Interviewer: The target is acylphosphatase from Chlamydiia, with this sequence: MSDFEFKNIKLELHVIVWGRVQGVGFRMAARHYALKYNLVGSVQNLEDGNVEIFAQGSRQELEKFIQDIKDHFNHGYIARMDTKYSKPTHAFHQFMILS

The starting antibody Fv is: VH: EVQLQQSGPELVKPGASVKMSCKASGYTSPRYDMNWVKQSHGKSLEWIGRIYPVSGFTFYNQKFKGKATLTVDKSSRTAHMELRSLTSADSALYFCVRIDYTDIGPRRYWGQGTTVTVSS VL: DILLTQSPAILSVSPGERVSFSCRASQSVGSRLHWYQQRTNGSPRLVIKYASTLVSGIPSRFSGSGSGTDFTLSINSVESEDIADYYCQQVGNSPYTFGGGTKLEIK

This is the structural model for those sequences.
């Protein structure tokens, strides 16, 4: 192993979800899929109906995580999902549901 | 205690743009969002949109897309709303509304409002 | 857009009386409805959130009830400081619409 590239390819995904997404098991489902892909981060109900997700992992893991959430909440629950990838800006050690 | 101070009244001509500010002071949460609300004729309230400063995401009421632009300057703790192509229908009182997310729950704060008067 | 209809436009009551404000949504918003008080020349103030949760610092004479499409704000014993306009706001679906308001007057 002569690779000097030990860079963590960890990305941070910030998501704001809009729709009928509070009170429908959304945060529990988000944590379920985060654990499936060994992601760390948080999910939180925002005031006035939105849900915020932070997730950290590889790009491929994060893309699958988002797709699983979309598939789980098909049939009109999710009206809009804004996503942004960046370098990590938070120190997460597990995937947490925030109140 | 968070306090929101909004910029002063604006008297502007039709067709112009105006950019108003909303500055937070006091102890604030790093996790927050900012909303803007229009109050016409002293009674009618309309939600304009919301901005999430961490990533800059915005949600707009469809009625205000193209009319309003929301931004945040995190270093100065100041939110801005720009209204473009002003008409008399834009004459109103505009509030900023900050929601801080704290360990003991969310806290909601309203600015005092900025009056915009569009006159020929 | 979800339309919120508040009735009546004006409530006029004597001090100490019970008063109720009505808000009806054009489609279900579950419990995702807020009530605001706005005094003359003031900013709106949240008094009840999510249909029935009293906001910290709001007097216990205020209460909220309802779910789905029909919602009620009540003041058990009206005081002079309660003179204001009252608005409902739904936060079930964007855009987060407001009702037209009900003015409370005290005779």
């Amino acid at each position: 192993m002569s690779d000097f590239e030990f860079k963590n390819i960890k990305l941070e995904l910030h998501v704001i979800v809009w729709g009928r997404v509070q009170g429908v098991g959304f945060r529990m489902a988000a944590r379920h899929y985060a654990l499936k892909y060994n992601l760390v981060g948080s999910v939180q109900n925002l005031e006035d109906g939105n849900v915020e997700i932070f997730a950290q992992g590889s790009r491929q893991e994060l893309e699958k995580f988002i797709q699983d959430i979309k598939d789980h909440f098909n049939h009109g629950y999710i009206a809009r999902m804004d996503t942004k990838y960046s370098k990590p800006t938070h120190a997460f050690h597990q995937f947490m549901i925030l109140s | 205690e968070v306090q929101l101070q909004q910029s002063g009244p604006e008297l502007v001509k039709p067709g112009a743009s105006v950019k108003m500010s909303c500055k937070a002071s006091g102890y604030t949460s790093p996790r927050y969002d900012m909303n803007w609300v229009k109050q016409s004729h002293g009674k009618s309230l309309e939600w304009i949109g919301r901005i999430y400063p961490v990533s800059g995401f915005t949600f707009y009421n469809q009625k205000f897309k193209g009319k309003a632009t929301l931004t945040v300057d995190k270093s100065s703790r100041t939110a801005h709303m720009e209204l473009r192509s002003l008409t008399s229908a834009d004459s109103a009182l505009y509030f900023c509304v900050r929601i801080d997310y704290t360990d003991i729950g969310p806290r909601r704060y309203w600015g005092q409002g900025t009056t915009v008067t569009v006159s020929s | 857009d979800i339309l919120l209809t508040q009735s009546p436009a004006i409530l006029s009551v004597s001090p100490g009386e019970r008063v109720s404000f009505s808000c009806r949504a054009s489609q279900s918003v579950g419990s995702r409805l807020h009530w605001y008080q706005q005094r003359t020349n003031g900013s709106p103030r949240l008094v009840i959130k999510y249909a029935s949760t009293l906001v910290s610092g709001i007097p216990s004479r205020f209460s909220g009830s309802g779910s789905g499409t029909d919602f009620t704000l009540s003041i058990n014993s009206v005081e002079s400081e309660d003179i204001a306009d009252y608005y409902c706001q739904q936060v079930g679906n964007s855009p987060y619409t407001f009702g037209g308001g009900t003015k409370l007057e005290i005779k």

The structures and changes in binding discussed here are all predicted, not measured.

With each chain numbered sequentially, where does the heavy-chain R50K variant stand against the starting design, our first baseline?

Designer: Behind it in predicted binding, so arginine stays. In CDR-H2, R50 forms a salt bridge with target D48 and hydrogen bonds to target N50 and the E47 backbone. The variant has no reliable pose, but lysine plausibly preserves the charge without reproducing the network made by arginine's branched tip.

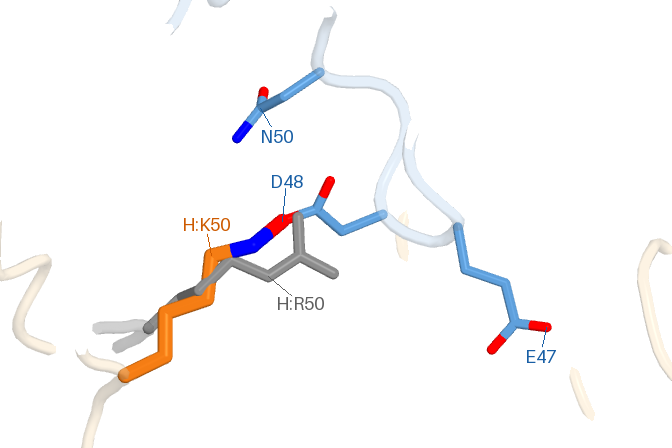
Heavy-chain R50K near target E47, D48 and N50, with the old side chain gray, the new one orange and target residues blue. These views use one predicted model apiece and draw its polar contacts as dashes; only those that persist from model to model count as bonds in the text.

Interviewer: Is heavy-chain R31Y an upgrade or a downgrade?

Designer: A large predicted downgrade, and the baseline is unchanged. This CDR-H1 arginine hydrogen bonds to target Q44, pairs with E52 and rests against F54. Tyrosine cannot make that salt bridge, which may be the cost in this setting, though its own placement is uncertain.

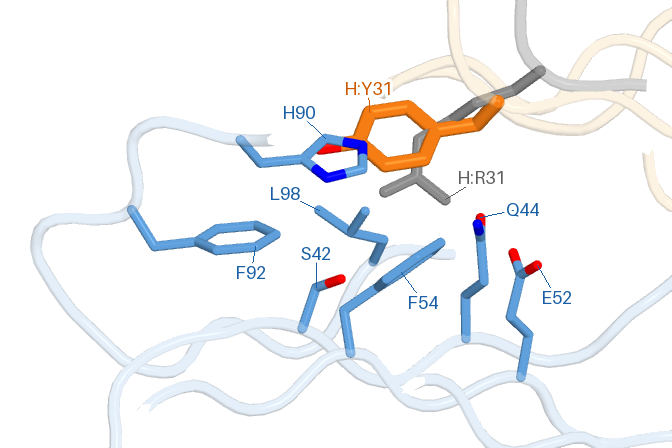
Heavy-chain R31Y with target residues including Q44, E52 and F54.

Interviewer: Suppose heavy-chain D33R is introduced. What happens to binding?

Designer: It is expected to weaken, so the substitution is dropped. The aspartate, also in CDR-H1, only grazes target L46. A much longer side chain may be hard to fit there, but there is no dependable structure to confirm it.

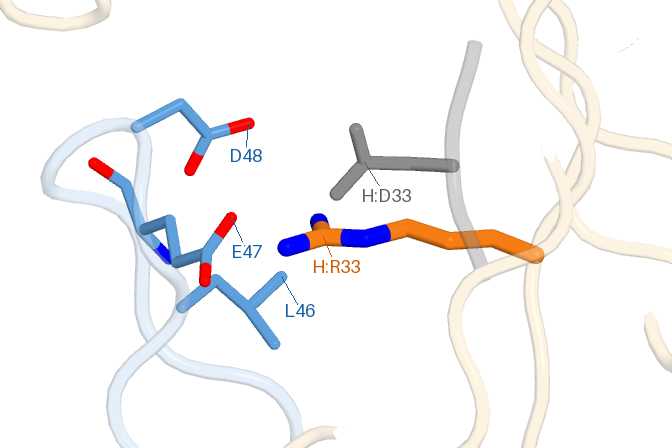
Heavy-chain D33R beside target L46, E47 and D48.

Interviewer: How would light-chain V91I and P95A together change the interaction?

Designer: They are predicted to strengthen it, and both enter the baseline. Within CDR-L3, V91 lies against target D48, whereas the larger isoleucine lies against E47. Position 95 has no lasting target contact as either residue, though removing a proline could alter the loop. Neither substitution can take the credit alone.

The pose also shifts. Heavy-chain R31 leaves target E52 and F54 for L98, and the heavy-chain T58 backbone loses its hydrogen bond to target R80. Target D48 gains a hydrogen bond from heavy-chain Y52, but now sits near the like charge of heavy-chain D33.

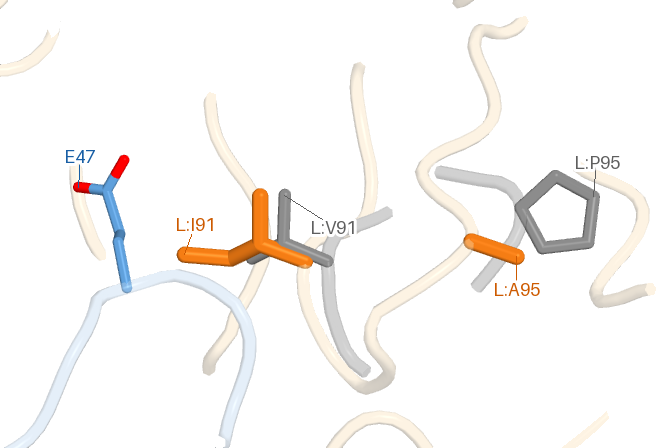
Light-chain V91I and P95A with target E47, the old binder superimposed on the new pose.

Interviewer: On this baseline, would heavy-chain R31Y hurt binding?

Designer: No, it is predicted to help, and it is carried forward. Arginine here hydrogen bonds to target Q44 and touches L98. Tyrosine gives up that bond and nestles against target F54, H90 and L98, an aromatic and aliphatic patch suited to a ring. With the E52 salt bridge already gone, there is probably less to lose. The same substitution can have opposite effects in different poses.

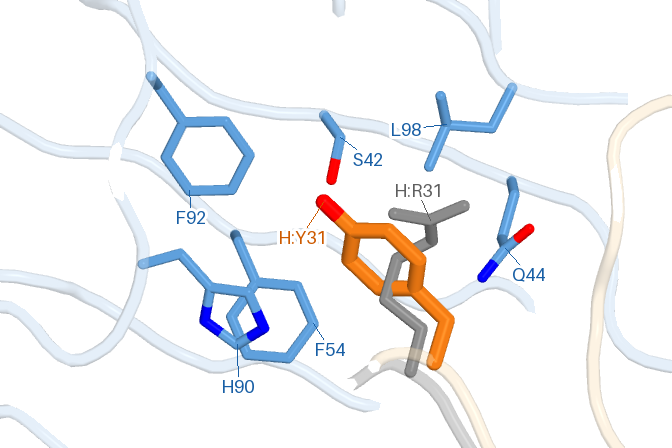
Heavy-chain R31Y among target Q44, F54, H90 and L98.

Interviewer: Where does a variant with heavy-chain Y31R and light-chain I91V stand?

Designer: Far behind the baseline in computed binding, so neither reversion is kept. Arginine retains target L98 but loses F54 and H90. Valine still meets target E47, and heavy-chain V54 picks up target H14. Given the previous variant, losing the ring likely contributes, while valine's share is unclear.

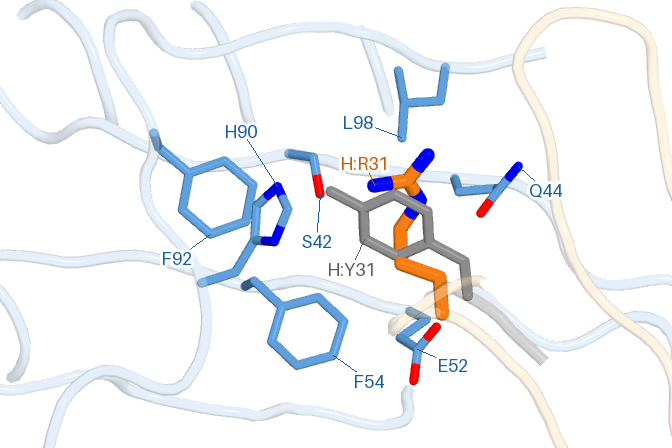
Heavy-chain Y31R with target residues including F54, H90 and L98.

Interviewer: Is heavy-chain M34S an upgrade or a downgrade?

Designer: A steep downgrade in the prediction, so methionine remains. This CDR-H1 residue has no persistent contact with the target, and the variant cannot be placed reliably, so contacts offer no explanation. Methionine here commonly points into the antibody's core, and a small polar serine might leave the loop poorly supported.

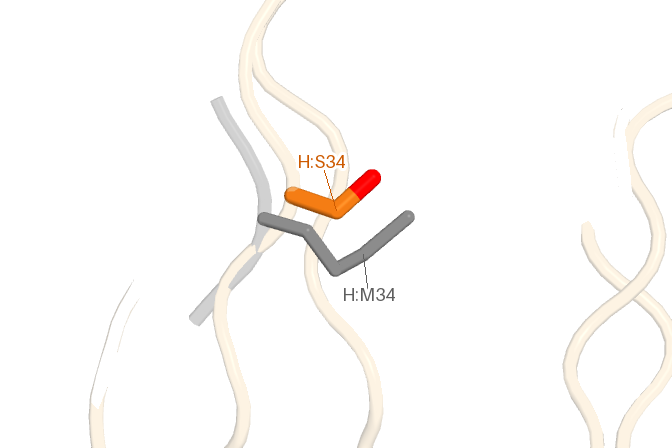
A close view of heavy-chain M34S.

Interviewer: Suppose heavy-chain R108K goes in. What happens?

Designer: Little change in binding is expected, and the baseline keeps arginine. Either residue at this CDR-H3 position forms a salt bridge with target E47. That suggests positive charge matters more here than the shape carrying it, unlike at heavy-chain position 50.

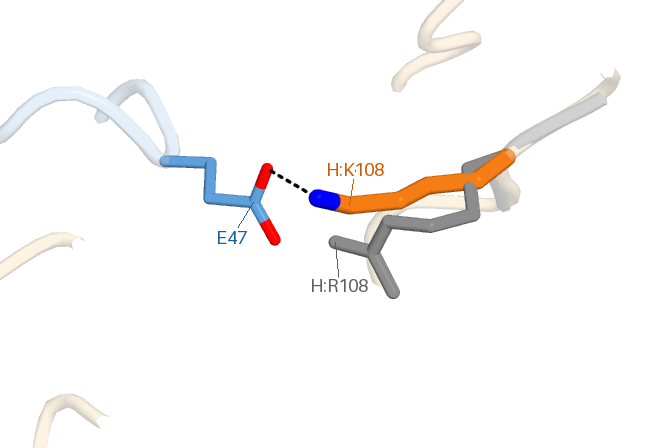
Heavy-chain R108K beside target E47.

Interviewer: How would light-chain Y96D change the interaction?

Designer: It would weaken it greatly, as modelled, so tyrosine stays. From CDR-L3, Y96 leans on target D48 and hydrogen bonds to its backbone. The variant's pose is uncertain, but aspartate lacks the ring's reach and would presumably bring an unwelcome negative charge toward target E47 and D48.

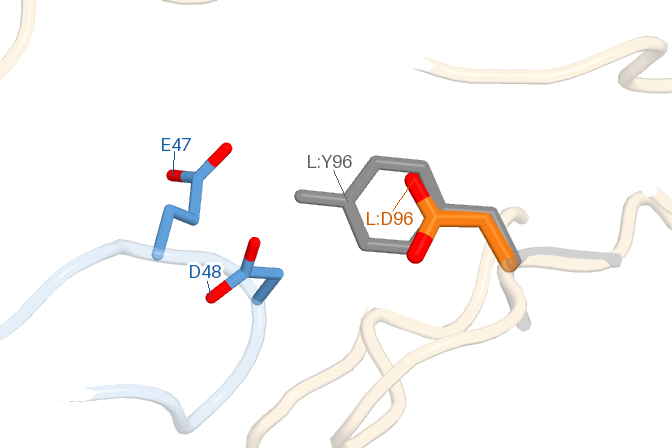
Light-chain Y96D near target E47 and D48, the variant superimposed on the earlier design's pose.

Interviewer: Would heavy-chain S55T hurt how the antibody sticks?

Designer: Yes, it is predicted to hurt badly, and serine is retained. This CDR-H2 residue hydrogen bonds to target H14 and fits against H14 and K84. Threonine keeps a hydroxyl but adds a methyl group, so crowding is a reasonable guess, with no trustworthy pose to check it against.

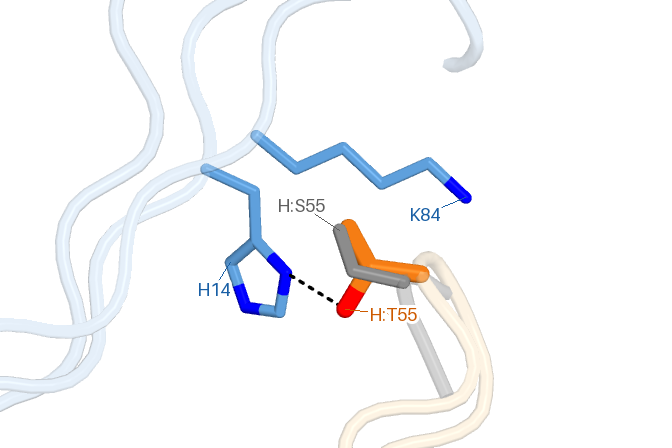
Heavy-chain S55T with target H14 and K84.

Interviewer: Where does heavy-chain Y101S combined with light-chain S94A stand?

Designer: Far behind in predicted binding, and both are set aside. Heavy-chain Y101, in CDR-H3, spreads over target Q44, L46 and E47 and hydrogen bonds to the E47 backbone. Light-chain S94, in CDR-L3, touches target W18 and bonds to the D48 backbone through both its side chain and its own backbone. Serine cannot cover a tyrosine's surface, and alanine has no hydroxyl. Either loss could matter, and no clear pose emerges.

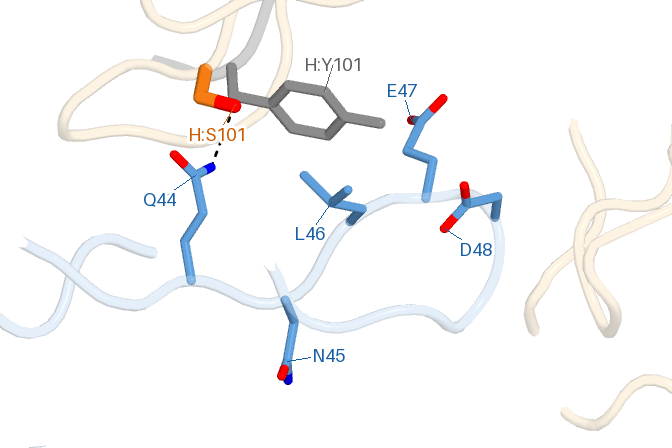
Heavy-chain Y101S alongside target Q44 through D48.

Interviewer: Is light-chain Y50K a step up or down?

Designer: A long step down, by prediction, so the baseline holds. The CDR-L2 tyrosine hydrogen bonds to target E47. Lysine might seem a natural partner for glutamate, yet the variant has no convincing bound arrangement. Perhaps the rigid ring positions its hydroxyl in a way a flexible amine cannot match.

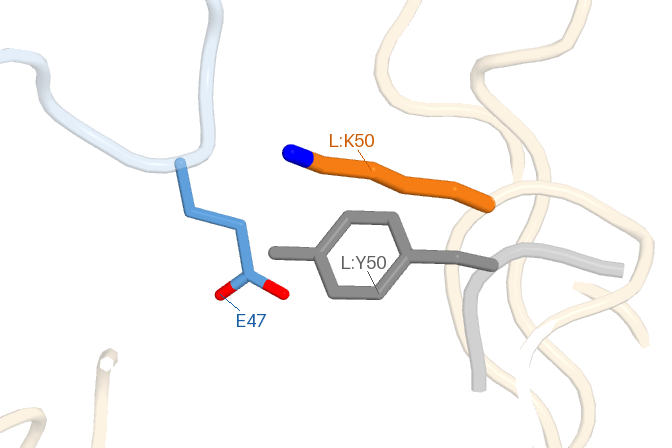
Light-chain Y50K beside target E47.

Interviewer: Suppose heavy-chain D33T is introduced. What happens to binding?

Designer: It is expected to improve, and threonine joins the baseline. Since the pose shift, the aspartate sits close to target D48. Threonine makes no sustained target contact, so the gain probably comes from relieving repulsion, even as light-chain S94 loses a hydrogen bond to the target D48 backbone. Arginine also removes the negative charge but fares worse on the starting design, so small and neutral may be what suits this spot.

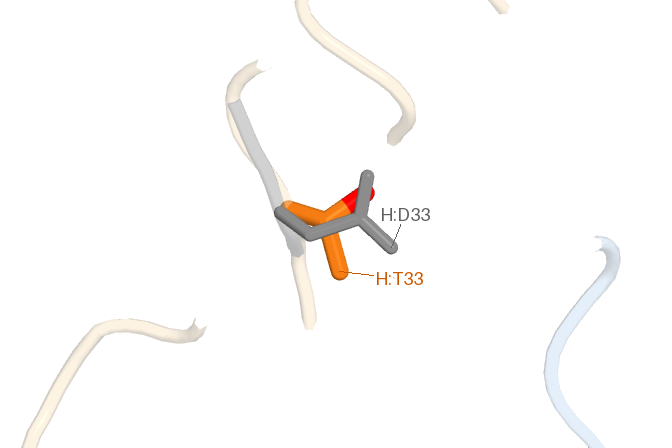
A close view of heavy-chain D33T.

Interviewer: How would light-chain N93S change the interaction?

Designer: No real change is predicted, and asparagine stays. Both polar side chains merely brush target D48 from CDR-L3, so there seems little to gain or lose in the exchange.

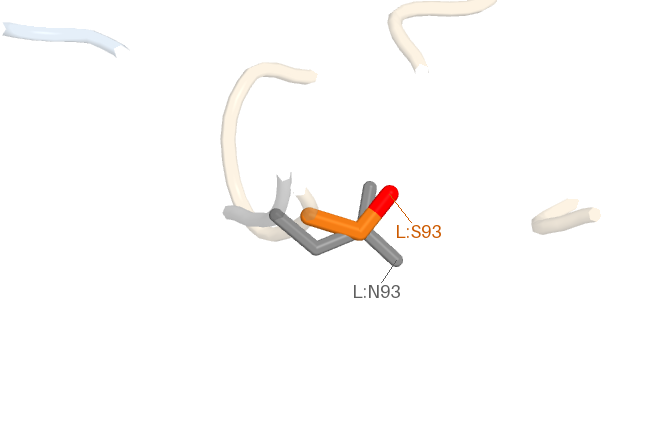
A close view of light-chain N93S.

Interviewer: Would heavy-chain P53R hurt binding?

Designer: Yes, the predicted loss is large, so proline is kept. It sits in CDR-H2, just skimming target H14, while arginine finds no steady partner. Heavy-chain V54 loses contact with target T89, although the heavy-chain S55 backbone gains a hydrogen bond to target K84. Those small changes hardly explain the result. Proline may help hold the loop in shape.

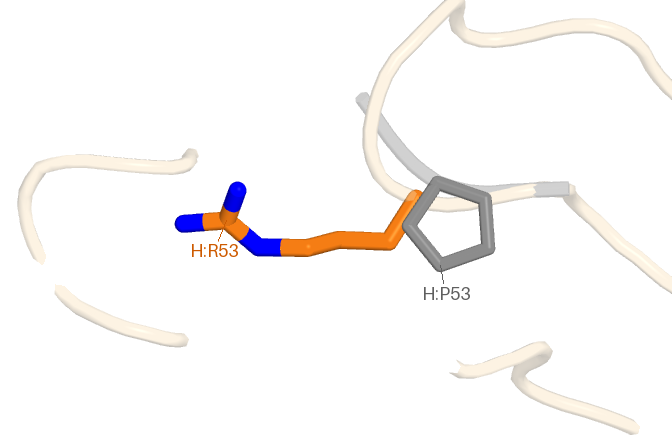
A close view of heavy-chain P53R.

Interviewer: Where does heavy-chain F57L stand against the baseline?

Designer: Far behind in modelled binding, and it is not adopted. The CDR-H2 phenylalanine lies across target H14, I16, D82, T83 and K84, all in strands. Leucine reaches only D82. The heavy-chain S55 backbone again gains a bond to target K84, but that apparently cannot replace a broad, flat ring on this surface.

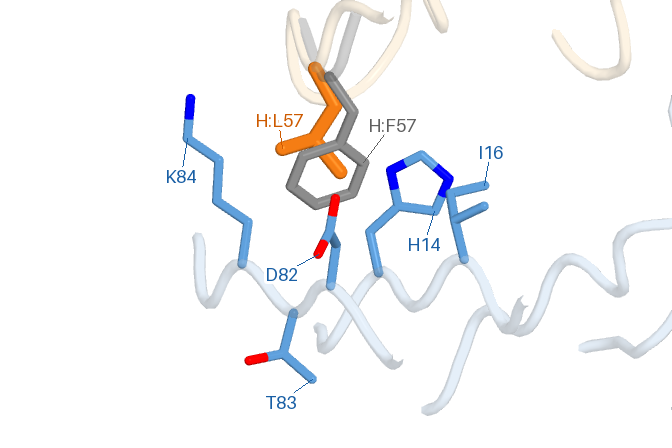
Heavy-chain F57L against target H14, I16, D82, T83 and K84.

Interviewer: Are heavy-chain Y31W and F57N together an upgrade or a downgrade?

Designer: A major predicted downgrade, so neither is carried forward. They replace the ring on target F54, H90 and L98 and the ring spanning target H14, I16 and D82 through K84, and the resulting pose is unresolved. The leucine result makes the small, polar asparagine a suspect, but tryptophan cannot be judged separately.

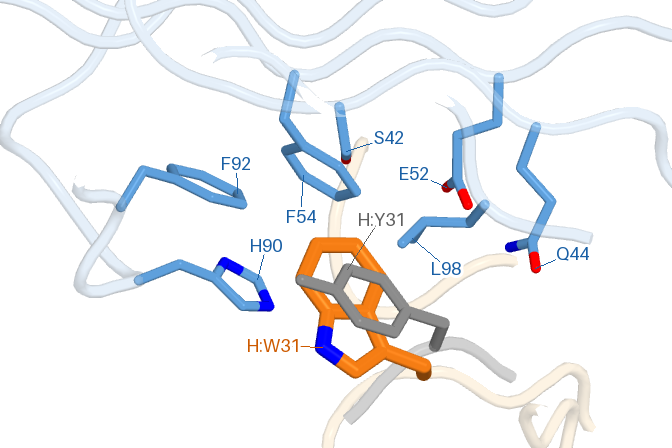
Heavy-chain Y31W near target F54, H90 and L98, the variant superimposed on the earlier design's pose.

Interviewer: Suppose heavy-chain Y31F is introduced. What happens?

Designer: Predicted binding stays about the same, so tyrosine remains. Phenylalanine keeps the contacts with target F54, H90 and L98 and adds F92. The ring therefore seems to do the work, with little need for the hydroxyl.

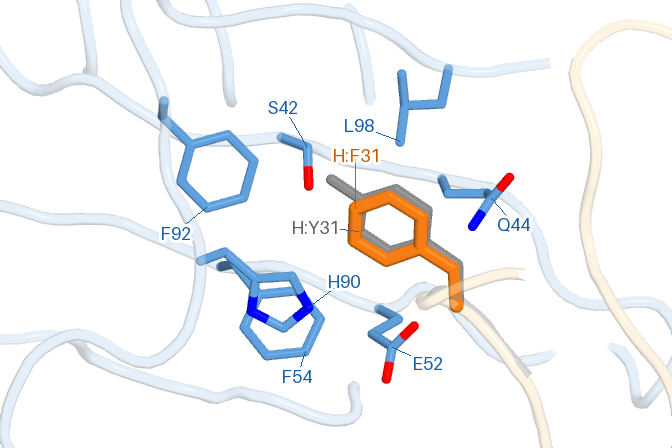
Heavy-chain Y31F among target F54, H90, F92 and L98.

Interviewer: Which design is best overall?

Designer: The one with heavy-chain R31Y and D33T and light-chain V91I and P95A. Its predicted binding is far better than the starting design's, and its interface is modelled with confidence.

Its sequence is: VH: EVQLQQSGPELVKPGASVKMSCKASGYTSPYYTMNWVKQSHGKSLEWIGRIYPVSGFTFYNQKFKGKATLTVDKSSRTAHMELRSLTSADSALYFCVRIDYTDIGPRRYWGQGTTVTVSS VL: DILLTQSPAILSVSPGERVSFSCRASQSVGSRLHWYQQRTNGSPRLVIKYASTLVSGIPSRFSGSGSGTDFTLSINSVESEDIADYYCQQIGNSAYTFGGGTKLEIK

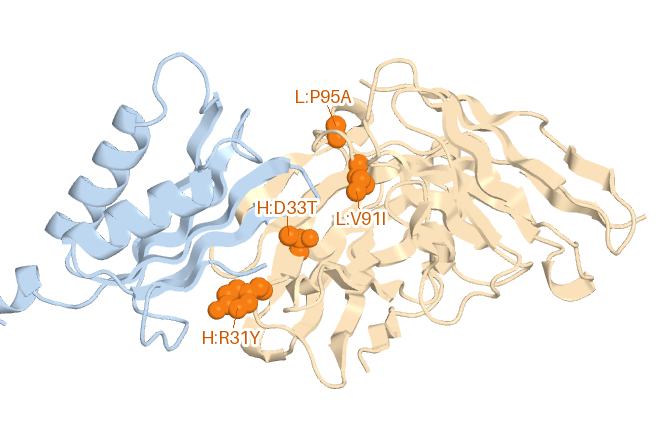
The whole final complex, with the target pale blue, the binder pale orange and side chains that differ from the start as orange spheres.

Interviewer: What does this target want from a binder?

Designer: The predictions favor surrounding the target's acidic E47 and D48 loop with positive charges and hydrogen bond donors. Target D48 pairs with heavy-chain R50 and hydrogen bonds with heavy-chain Y52 and, through its backbone, light-chain Y96. Target E47 takes arginine or lysine at heavy-chain 108, plus hydrogen bonds from heavy-chain Y101 and light-chain R32, H34 and Y50. Light-chain I91 rests against it too, though its benefit is seen only alongside A95.

Around that loop, they favor aromatic rings: heavy-chain F57 across the target's strands, heavy-chain Y52 and F59 against target W18, and, once the pose has shifted, tyrosine or phenylalanine at heavy-chain 31 against target F54, H90 and L98. They also favor a small serine at heavy-chain 55 and a neutral threonine at heavy-chain 33.

They argue against negative charge near target D48, against shrinking the contacting rings, and against assuming that lysine will serve wherever an acid is nearby. They also favor leaving heavy-chain M34 and P53 alone, since residues with little or no target contact may still shape the loops that carry the interface.